Sequence variants of an antibody Fv against the molybdopterin synthase sulfur carrier subunit

The target was the molybdopterin synthase sulfur carrier subunit, with this sequence: MTNSSSITVLYFAQVAELVGTRQENWPLSAELSVADWVESLVARYPQLAPLQRRLKIAVNQEYAHKQTLIRVGDEVAVFEPVTGG

The starting Fv had these heavy (H:) and light (L:) chains, each numbered sequentially: VH: EVQLVQSGAEVKKPGASVKVSCKASGYNITTYWTHWVRQAPGQGLEWIGGILIKRGNIKYRQKFQGRVTMTADTSTSTVYMELSSLRSEDTAVYYCARLDFTYIGSYIINVFAVWGQGTLVTVSS VL: DVQVTQSPSSLSASVGDRVTITCRSSQSILGYGGNNAASWYLHKPGKAPQLLIYLASNRYSGVPDRFSGSGSGTDFTLTISSLQPEDFATYYCMQQPQDEYTFGQGTKVEIK

Predicted starting complex, target first:
Amino acid sequence: MTNSSSITVLYFAQVAELVGTRQENWPLSAELSVADWVESLVARYPQLAPLQRRLKIAVNQEYAHKQTLIRVGDEVAVFEPVTGG
Amino acid sequence: EVQLVQSGAEVKKPGASVKVSCKASGYNITTYWTHWVRQAPGQGLEWIGGILIKRGNIKYRQKFQGRVTMTADTSTSTVYMELSSLRSEDTAVYYCARLDFTYIGSYIINVFAVWGQGTLVTVSS
Amino acid sequence: DVQVTQSPSSLSASVGDRVTITCRSSQSILGYGGNNAASWYLHKPGKAPQLLIYLASNRYSGVPDRFSGSGSGTDFTLTISSLQPEDFATYYCMQQPQDEYTFGQGTKVEIK
Repeated sequence: MTNSSSITVLYFAQVAELVGTRQENWPLSAELSVADWVESLVARYPQLAPLQRRLKIAVNQEYAHKQTLIRVGDEVAVFEPVTGG
Repeated sequence: EVQLVQSGAEVKKPGASVKVSCKASGYNITTYWTHWVRQAPGQGLEWIGGILIKRGNIKYRQKFQGRVTMTADTSTSTVYMELSSLRSEDTAVYYCARLDFTYIGSYIINVFAVWGQGTLVTVSS
Repeated sequence: DVQVTQSPSSLSASVGDRVTITCRSSQSILGYGGNNAASWYLHKPGKAPQLLIYLASNRYSGVPDRFSGSGSGTDFTLTISSLQPEDFATYYCMQQPQDEYTFGQGTKVEIK
């Protein structure tokens, strides 16, 4: 079923366009930091590399920082940053 | 109807602990963060921390680390906040609030729209 | 350490006056997270806080249109266009530039 060794990833705005979907189940065997997971995200979707340093991440309905841990069953949202006013 | 109902006022001595309850109705308490905010007399609102039951996530403001514990009882739809080693400056009204975290287009909304009625905790000798 | 500073800390005004309260965060968003789109709350003694404004400028359901919000980045403003007797209260902005929710120190609005 959907909860065995995976997380749910939600993609918004330009990130969704570049990835080609708004949602996917992402295999995850052990917890890791947001920073490490983002490296894996960009490795899987190299077209995200120009955005990498500007991505915003939310984990389980809370904005994350580099050391936030992602665990099996988590919901992870990936956003394009708000550019200039 | 979505509601948060808190336990009644408490009077405690310095060094004791207090455990305040927050009962949810009208929604699934396990899928929303429940946060706690207090207001001491003459002071502003101060965020304490929160709990997300479904994922087992807990976050405490650094100031309260080591003195605060948040737990839940899903069978009664209740979240608890326990504050230990009470001091007189812990006298405050303690509120629980549900975090509404909503995705709208390319924006996130994260606000406290639903609050408990507050619980006065008085710490005096 | 993130600070959210409101100005003024208190004011006295008459019914019908226009009131403006400002809110400034000491830090911008760091790393992957944070939300500098302030929300505003009204708080009266003996009552729970009430949400007024979210995402800087959106009125929450049931909030009268005399309340408006503006701002971006780290600087935000709440305006009450015509103060009513029920509007005397303490007003708080809230920002989350990092992983903690941070309220301003509050602005007490007293009606003479």

All structures and binding effects were computed, not measured, and may be mistaken.

The first trial combined H:Y32W, H:Y103V and L:Y32F, and the predicted outcome for target engagement was a large loss. In the starting design, which served as the baseline, H:Y32 in CDR-H1 had grazed target Q61, while H:Y103 in CDR-H3 had packed against target L10, F12 and A77 and hydrogen-bonded to E75. L:Y32 in CDR-L1 had lain against target V34, A35, V38, I57 and K66. The variant could not be placed reliably, and no single change could be blamed.

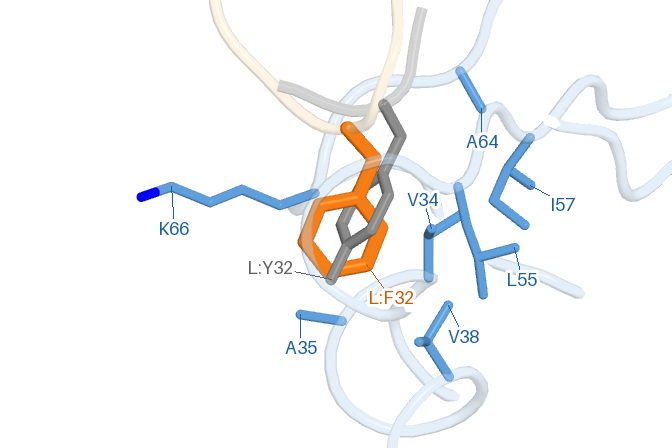
L:Y32F is shown near target V34, V38 and I57, with the old side chain gray, the new one orange and target residues blue. These views use one predicted model apiece and draw its polar contacts as dashes; some don't hold up in repeat predictions, and the text doesn't count them.

Versus the baseline, a variant carrying L:Y32F and L:N35K was predicted to be much the weaker binder. Its binding geometry was uncertain. L:N35 in CDR-L1 had rested on target Y63, where a longer, charged lysine may have fitted poorly.

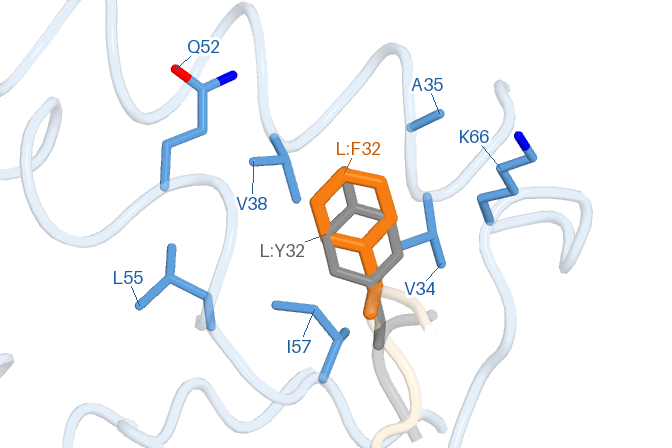
L:Y32F is shown with target V34, A35, V38 and K66.

H:Y103W with L:G33A made the Fv bind far worse in the prediction. Tryptophan removed the hydroxyl suited to target E75, and alanine added a methyl where the CDR-L1 backbone had bonded to that of target A64. Crowding was plausible at either site, but no dependable structure showed it.

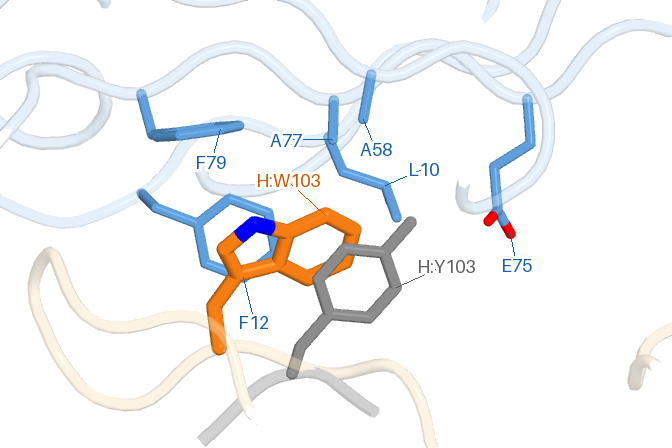
H:Y103W is shown with target L10, F12, E75 and A77.

As a result of H:I108T and L:Y32A, predicted affinity decreased sharply. H:I108 in CDR-H3 had contacted target Y63 and F79. Both changes removed nonpolar surface from the interface, a possible cause, although the new contacts were unresolved.

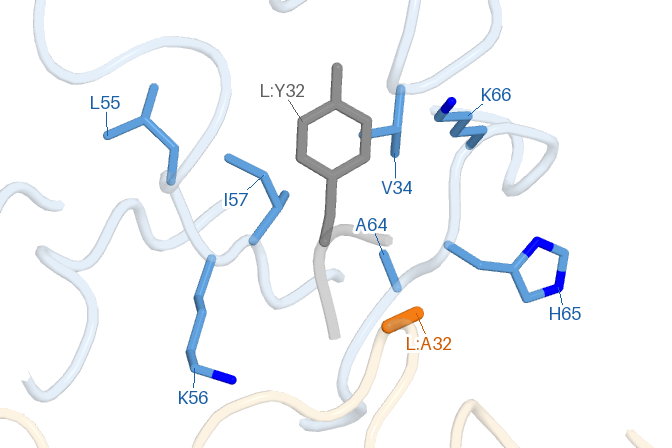
L:Y32A is overlaid on the baseline complex near target V34, I57 and K66.

For H:T31D, H:W33T and H:Y103W together, the computed outcome was a large loss of engagement. In CDR-H1, the H:T31 backbone had bonded to target Q61, and H:W33 had covered target Q61 and E62 while bonding to the N60 backbone. Threonine probably could not match the reach of that indole, but the variant gave no trustworthy complex.

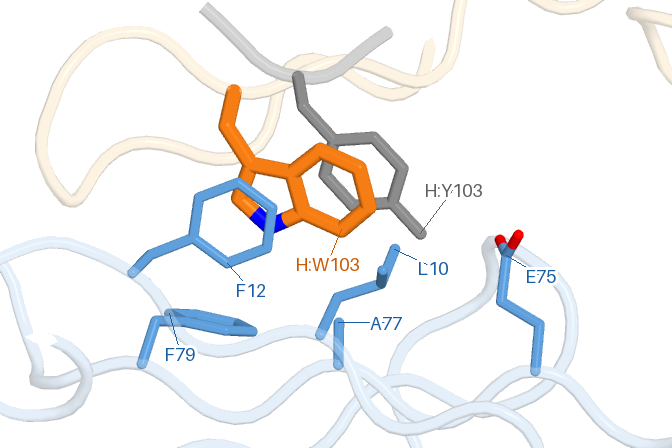
H:Y103W is shown beside target F12, E75 and F79.

Against the baseline, the H:Y32F and L:Y32Q variant was modelled as the weaker binder. Its placement was unclear. The heavy-chain change removed a hydroxyl at a marginal contact, whereas the light-chain change substituted a polar amide for a ring on a largely hydrophobic patch.

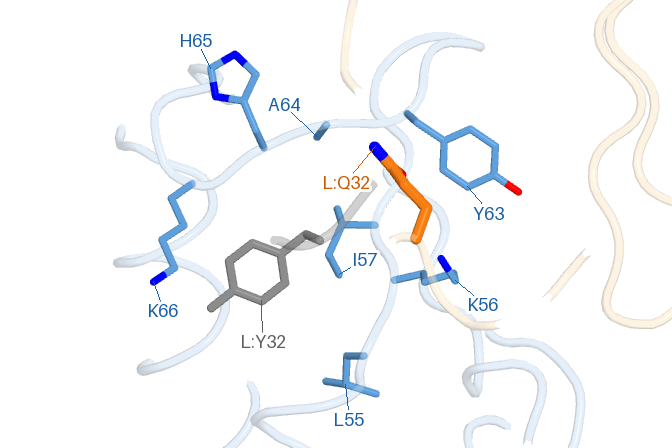
L:Y32Q is overlaid on the baseline complex near target I57, A64 and K66.

H:R55N, H:N57R and H:F101R together worsened predicted binding. In CDR-H2, H:R55 had formed a salt bridge with target D74 and bonded to the V72 backbone, and H:N57 had bonded to target N60. H:F101 in CDR-H3 had packed against target A58, Q61 and E62. Without a reliable model, it was unknown whether the relocated CDR-H2 arginine recovered any of these contacts.

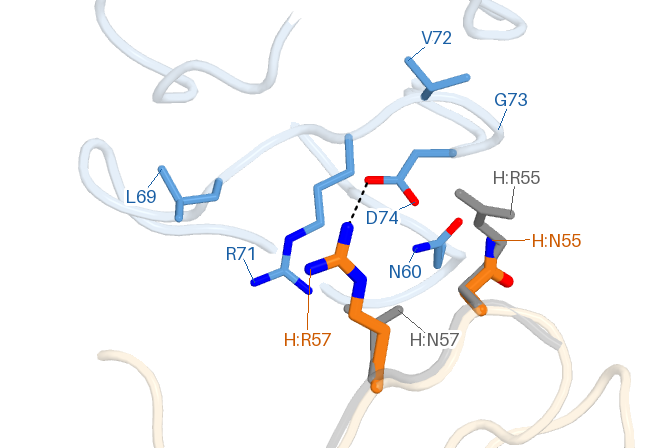
H:R55N and H:N57R are shown with target N60, V72 and D74.

With L:Y32V and L:D99T, predicted affinity roughly held, and the baseline was kept. Valine made no stable contact, and the L:G33 bond to target A64 and the L:N35 contact with target Y63 disappeared. In CDR-L3, threonine still touched target H65 but lacked the aspartate's hydrogen bond. The contacts did not explain why these losses cost so little.

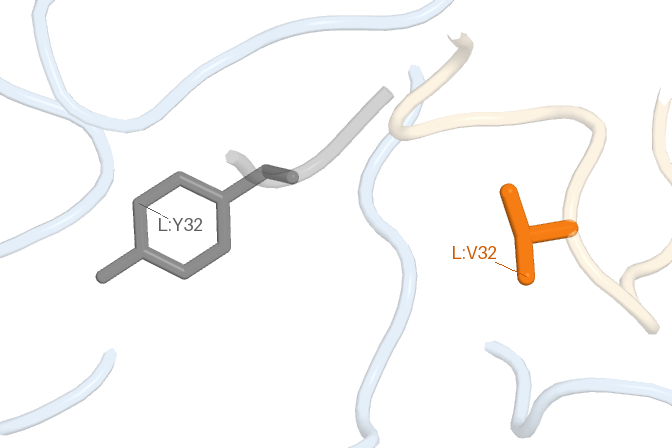
L:Y32V is shown with the baseline Fv overlaid on the variant and no target residue close enough to draw.

The predicted outcome of H:Y103F and L:Y32L was a large loss of engagement. Phenylalanine could not supply the side-chain hydrogen bond to target E75, and leucine replaced the flat CDR-L1 ring with a branched group. The complex was too uncertain to separate these effects.

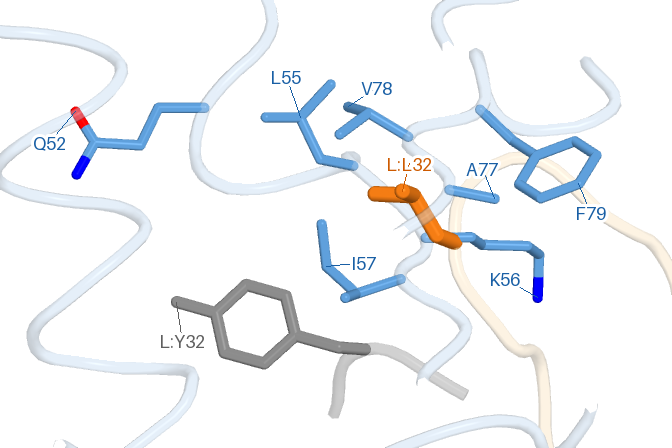
L:Y32L is overlaid on the baseline complex near target L55, K56 and I57.

Relative to the baseline, the H:S106M and L:G34M variant was expected to bind far more weakly. H:S106 in CDR-H3 had only brushed target A13 and F79, as L:G34 in CDR-L1 had target K56 and Y63. No clear arrangement emerged, but two long side chains may have crowded these loops.

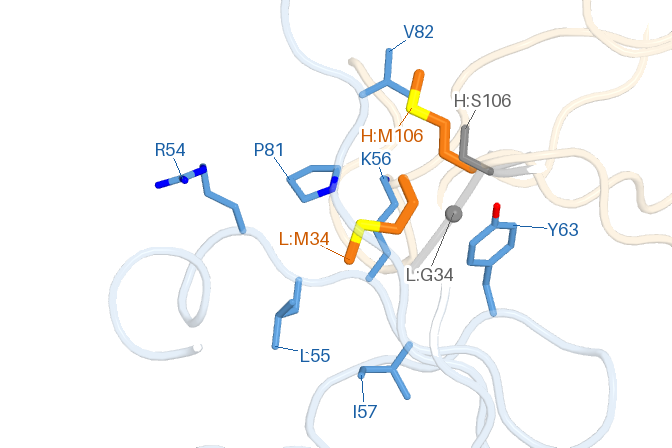
H:S106M and L:G34M are overlaid on the baseline complex near target K56, Y63, P81 and V82.

L:I29Y with L:Y32D left modelled binding about the same, and neither was retained. The first change removed a faint CDR-L1 contact with target K56. Aspartate gave up the hydrophobic patch but lay against target H65 and K66 and bonded to the K66 backbone, which perhaps compensated.

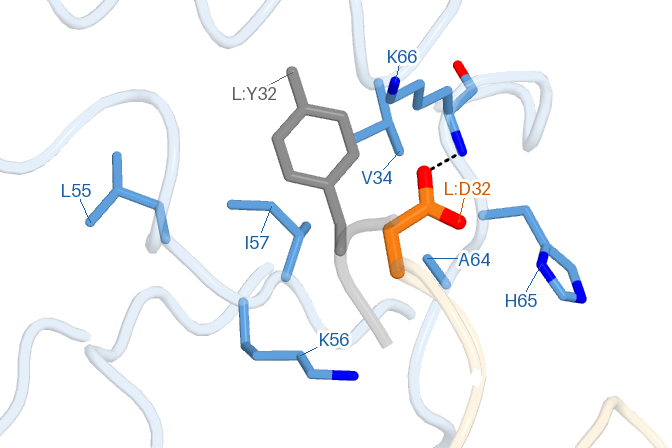
L:Y32D is shown with target I57, H65 and K66.

Following H:Y103M and L:N35L, computed affinity fell steeply. Methionine offered neither a ring for target F12 nor a hydroxyl for E75, and leucine replaced the amide beside target Y63. Where the new side chains settled could not be established.

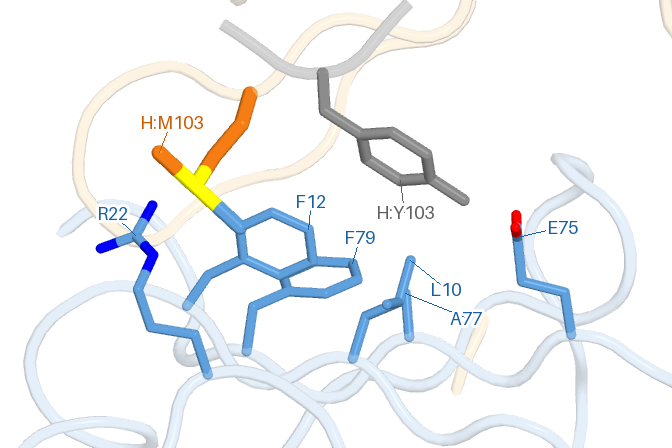
H:Y103M is shown with target L10, F12 and E75.

For H:N57D with H:F101L, the predicted result was a large loss of engagement. Aspartate replaced the asparagine bonded to target N60 and may have been repelled by nearby target D74, while leucine removed the ring against target A58, Q61 and E62. No credible complex was available to test either explanation.

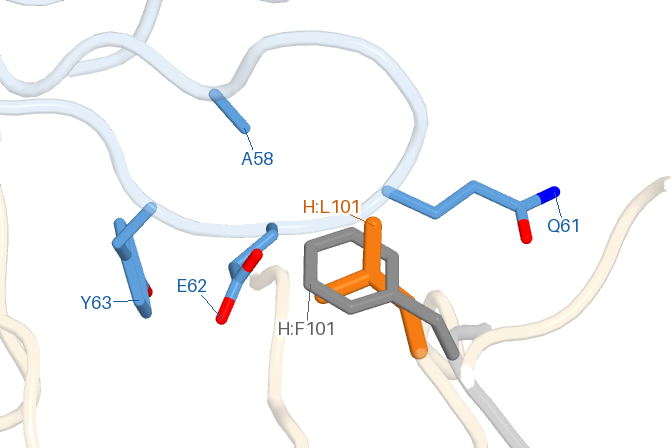
H:F101L is shown with target A58, Q61 and E62.

Versus the baseline, the L:Y32F and L:D99L variant was predicted to be the stronger binder, and it became the new baseline. Phenylalanine preserved the tyrosine's contacts, including the backbone bond to target I57. Leucine gave up a hydrogen bond to target H65 but packed across Y63, A64 and H65. This broader nonpolar contact was the likelier source of the gain. The tolerance of L:Y32F here also suggested that L:N35K had driven the loss in the second trial.

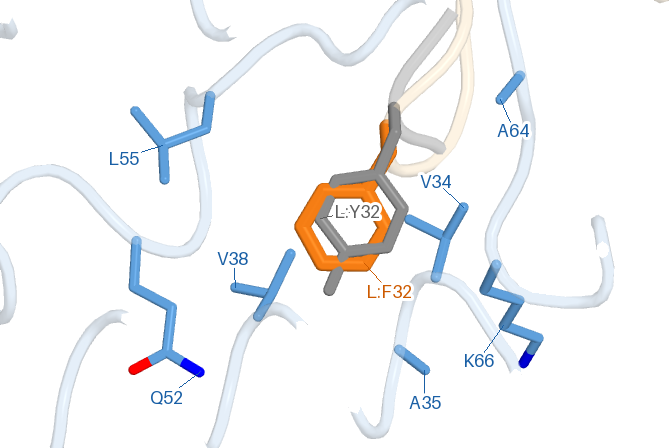
L:Y32F is shown beside target V34, V38, A64 and K66.

Adding H:N110I, the reversion L:F32Y and L:P97L made the Fv bind better in the prediction, and all three were carried forward. In CDR-H3, H:N110 had scarcely reached target Y63, whereas isoleucine packed along Q61, E62 and Y63 and bonded to Y63 through its own backbone. In CDR-L3, leucine met target Y63, A64 and H65 where proline had made no lasting contact. The restored tyrosine added target H65 and switched its backbone bond from I57 to A64. The Fv also shifted: H:R55 left target N60, V72 and G73 and gained a salt bridge with E75, and H:Y107 reached target P81. Fuller coverage around target Y63 probably helped, although no change was tested alone.

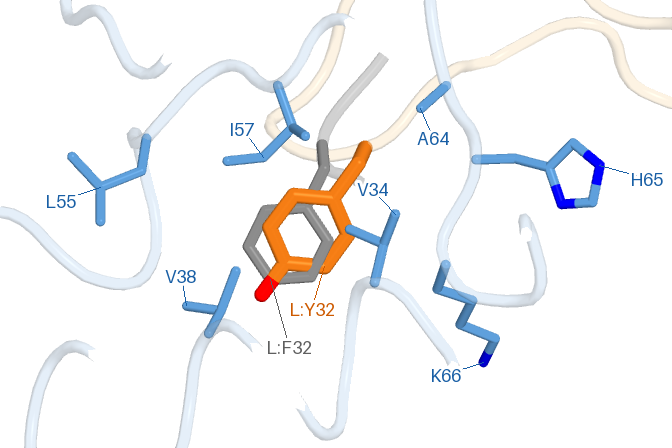
L:F32Y is shown with target V34, I57, A64 and H65.

As a result of H:N57R and L:Q98I, predicted affinity increased, and both joined the baseline. H:N57 had by then only skimmed target N60, but arginine formed a salt bridge with D74 and bonded to the V72 backbone, as H:R55 had originally done. The CDR-L3 change loosened contact with target H65, and H:Y107 lost target P81, so the arginine seemed the likelier contributor. Its earlier appearance in a weaker variant had involved a different baseline and the removal of H:R55 and H:F101.

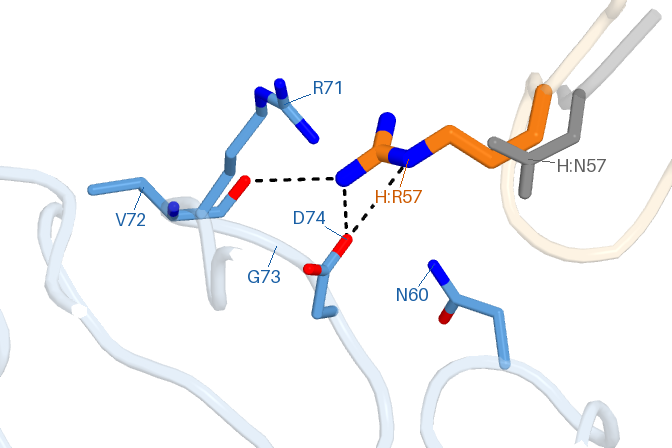
H:N57R is shown with target N60, V72 and D74.

The modelled outcome of H:S106V and H:I108P was a loss of engagement. Valine touched target A13 but forfeited the serine's bond to the V82 backbone. Proline kept the packing against target F12 and F79 but lost the backbone bond to Y63, consistent with its lack of an amide hydrogen. H:R57 also lost its bond to target V72. New packing of H:Y107 on target E80 and L:Y101 on target E62 apparently did not compensate.

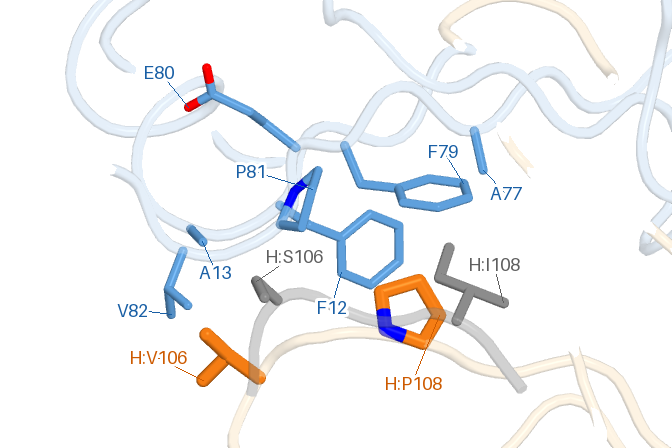
H:I108P and H:S106V are shown with target F12, A13, F79 and V82.

Compared with the baseline, the H:Y103L, L:L55T and L:Y101G variant was predicted to be the weaker binder. H:L103 still contacted target F12, and L:T55 in CDR-L2 still contacted target Y63, but glycine eliminated a CDR-L3 hydrogen bond to target E62. That loss and the smaller side chains may have outweighed new contacts of H:Y107 with target F79 and P81.

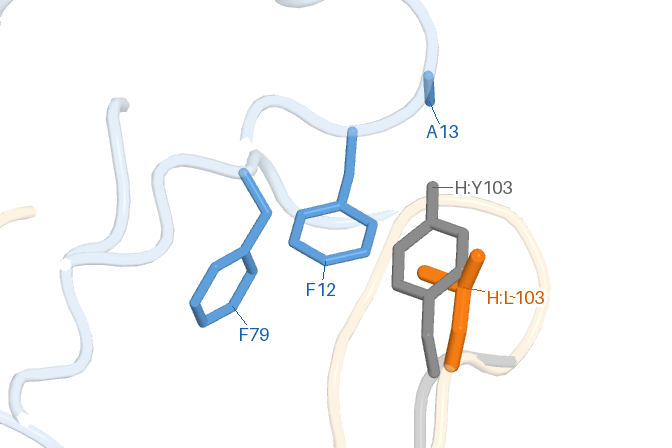
H:Y103L is shown with target F12, A13 and F79.

The best design carried H:N57R, H:N110I, L:P97L, L:Q98I and L:D99L. It was predicted to bind far better than the start, and its interface was modelled with moderate confidence. Its sequence was: VH: EVQLVQSGAEVKKPGASVKVSCKASGYNITTYWTHWVRQAPGQGLEWIGGILIKRGRIKYRQKFQGRVTMTADTSTSTVYMELSSLRSEDTAVYYCARLDFTYIGSYIIIVFAVWGQGTLVTVSS VL: DVQVTQSPSSLSASVGDRVTITCRSSQSILGYGGNNAASWYLHKPGKAPQLLIYLASNRYSGVPDRFSGSGSGTDFTLTISSLQPEDFATYYCMQQLILEYTFGQGTKVEIK

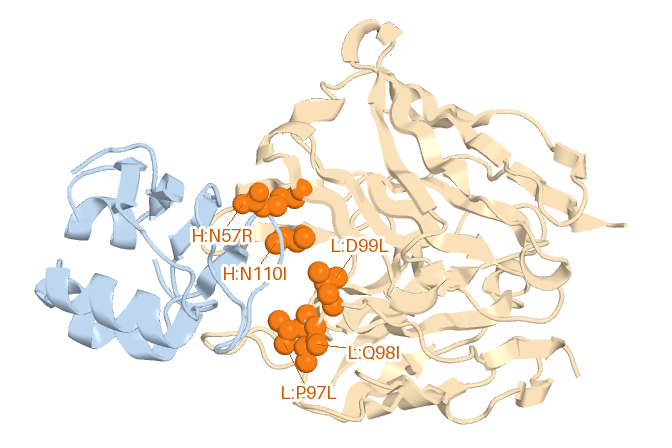
The final complex is shown with the target pale blue, the binder pale orange and side chains that differ from the start as orange spheres.

Overall, the predictions favored nonpolar coverage of the target loop from Q61 to H65, supplied by H:W33, H:F101, H:I110, L:L55 and L:L97. L:L99 accompanied a gain but was not among the final contacts. H:Y103 and H:I108 covered target F12, with the isoleucine also reaching F79. An aromatic residue suited the patch around target V34 and I57, although two variants lacking the L:Y32 ring held level.

Around this packing, the models favored positive side chains opposite the target's acids: H:R57 at D74, H:K54 and H:R55 at E75, and H:K59 at E62. They also favored keeping the hydroxyls of H:S106 and L:Y101 and the backbone bond of H:I108. They disfavored replacing H:W33, H:F101 or H:Y103, introducing an acid near target D74, and enlarging L:G33, L:G34 or L:N35, though each of these cautions rested on changes made in combination.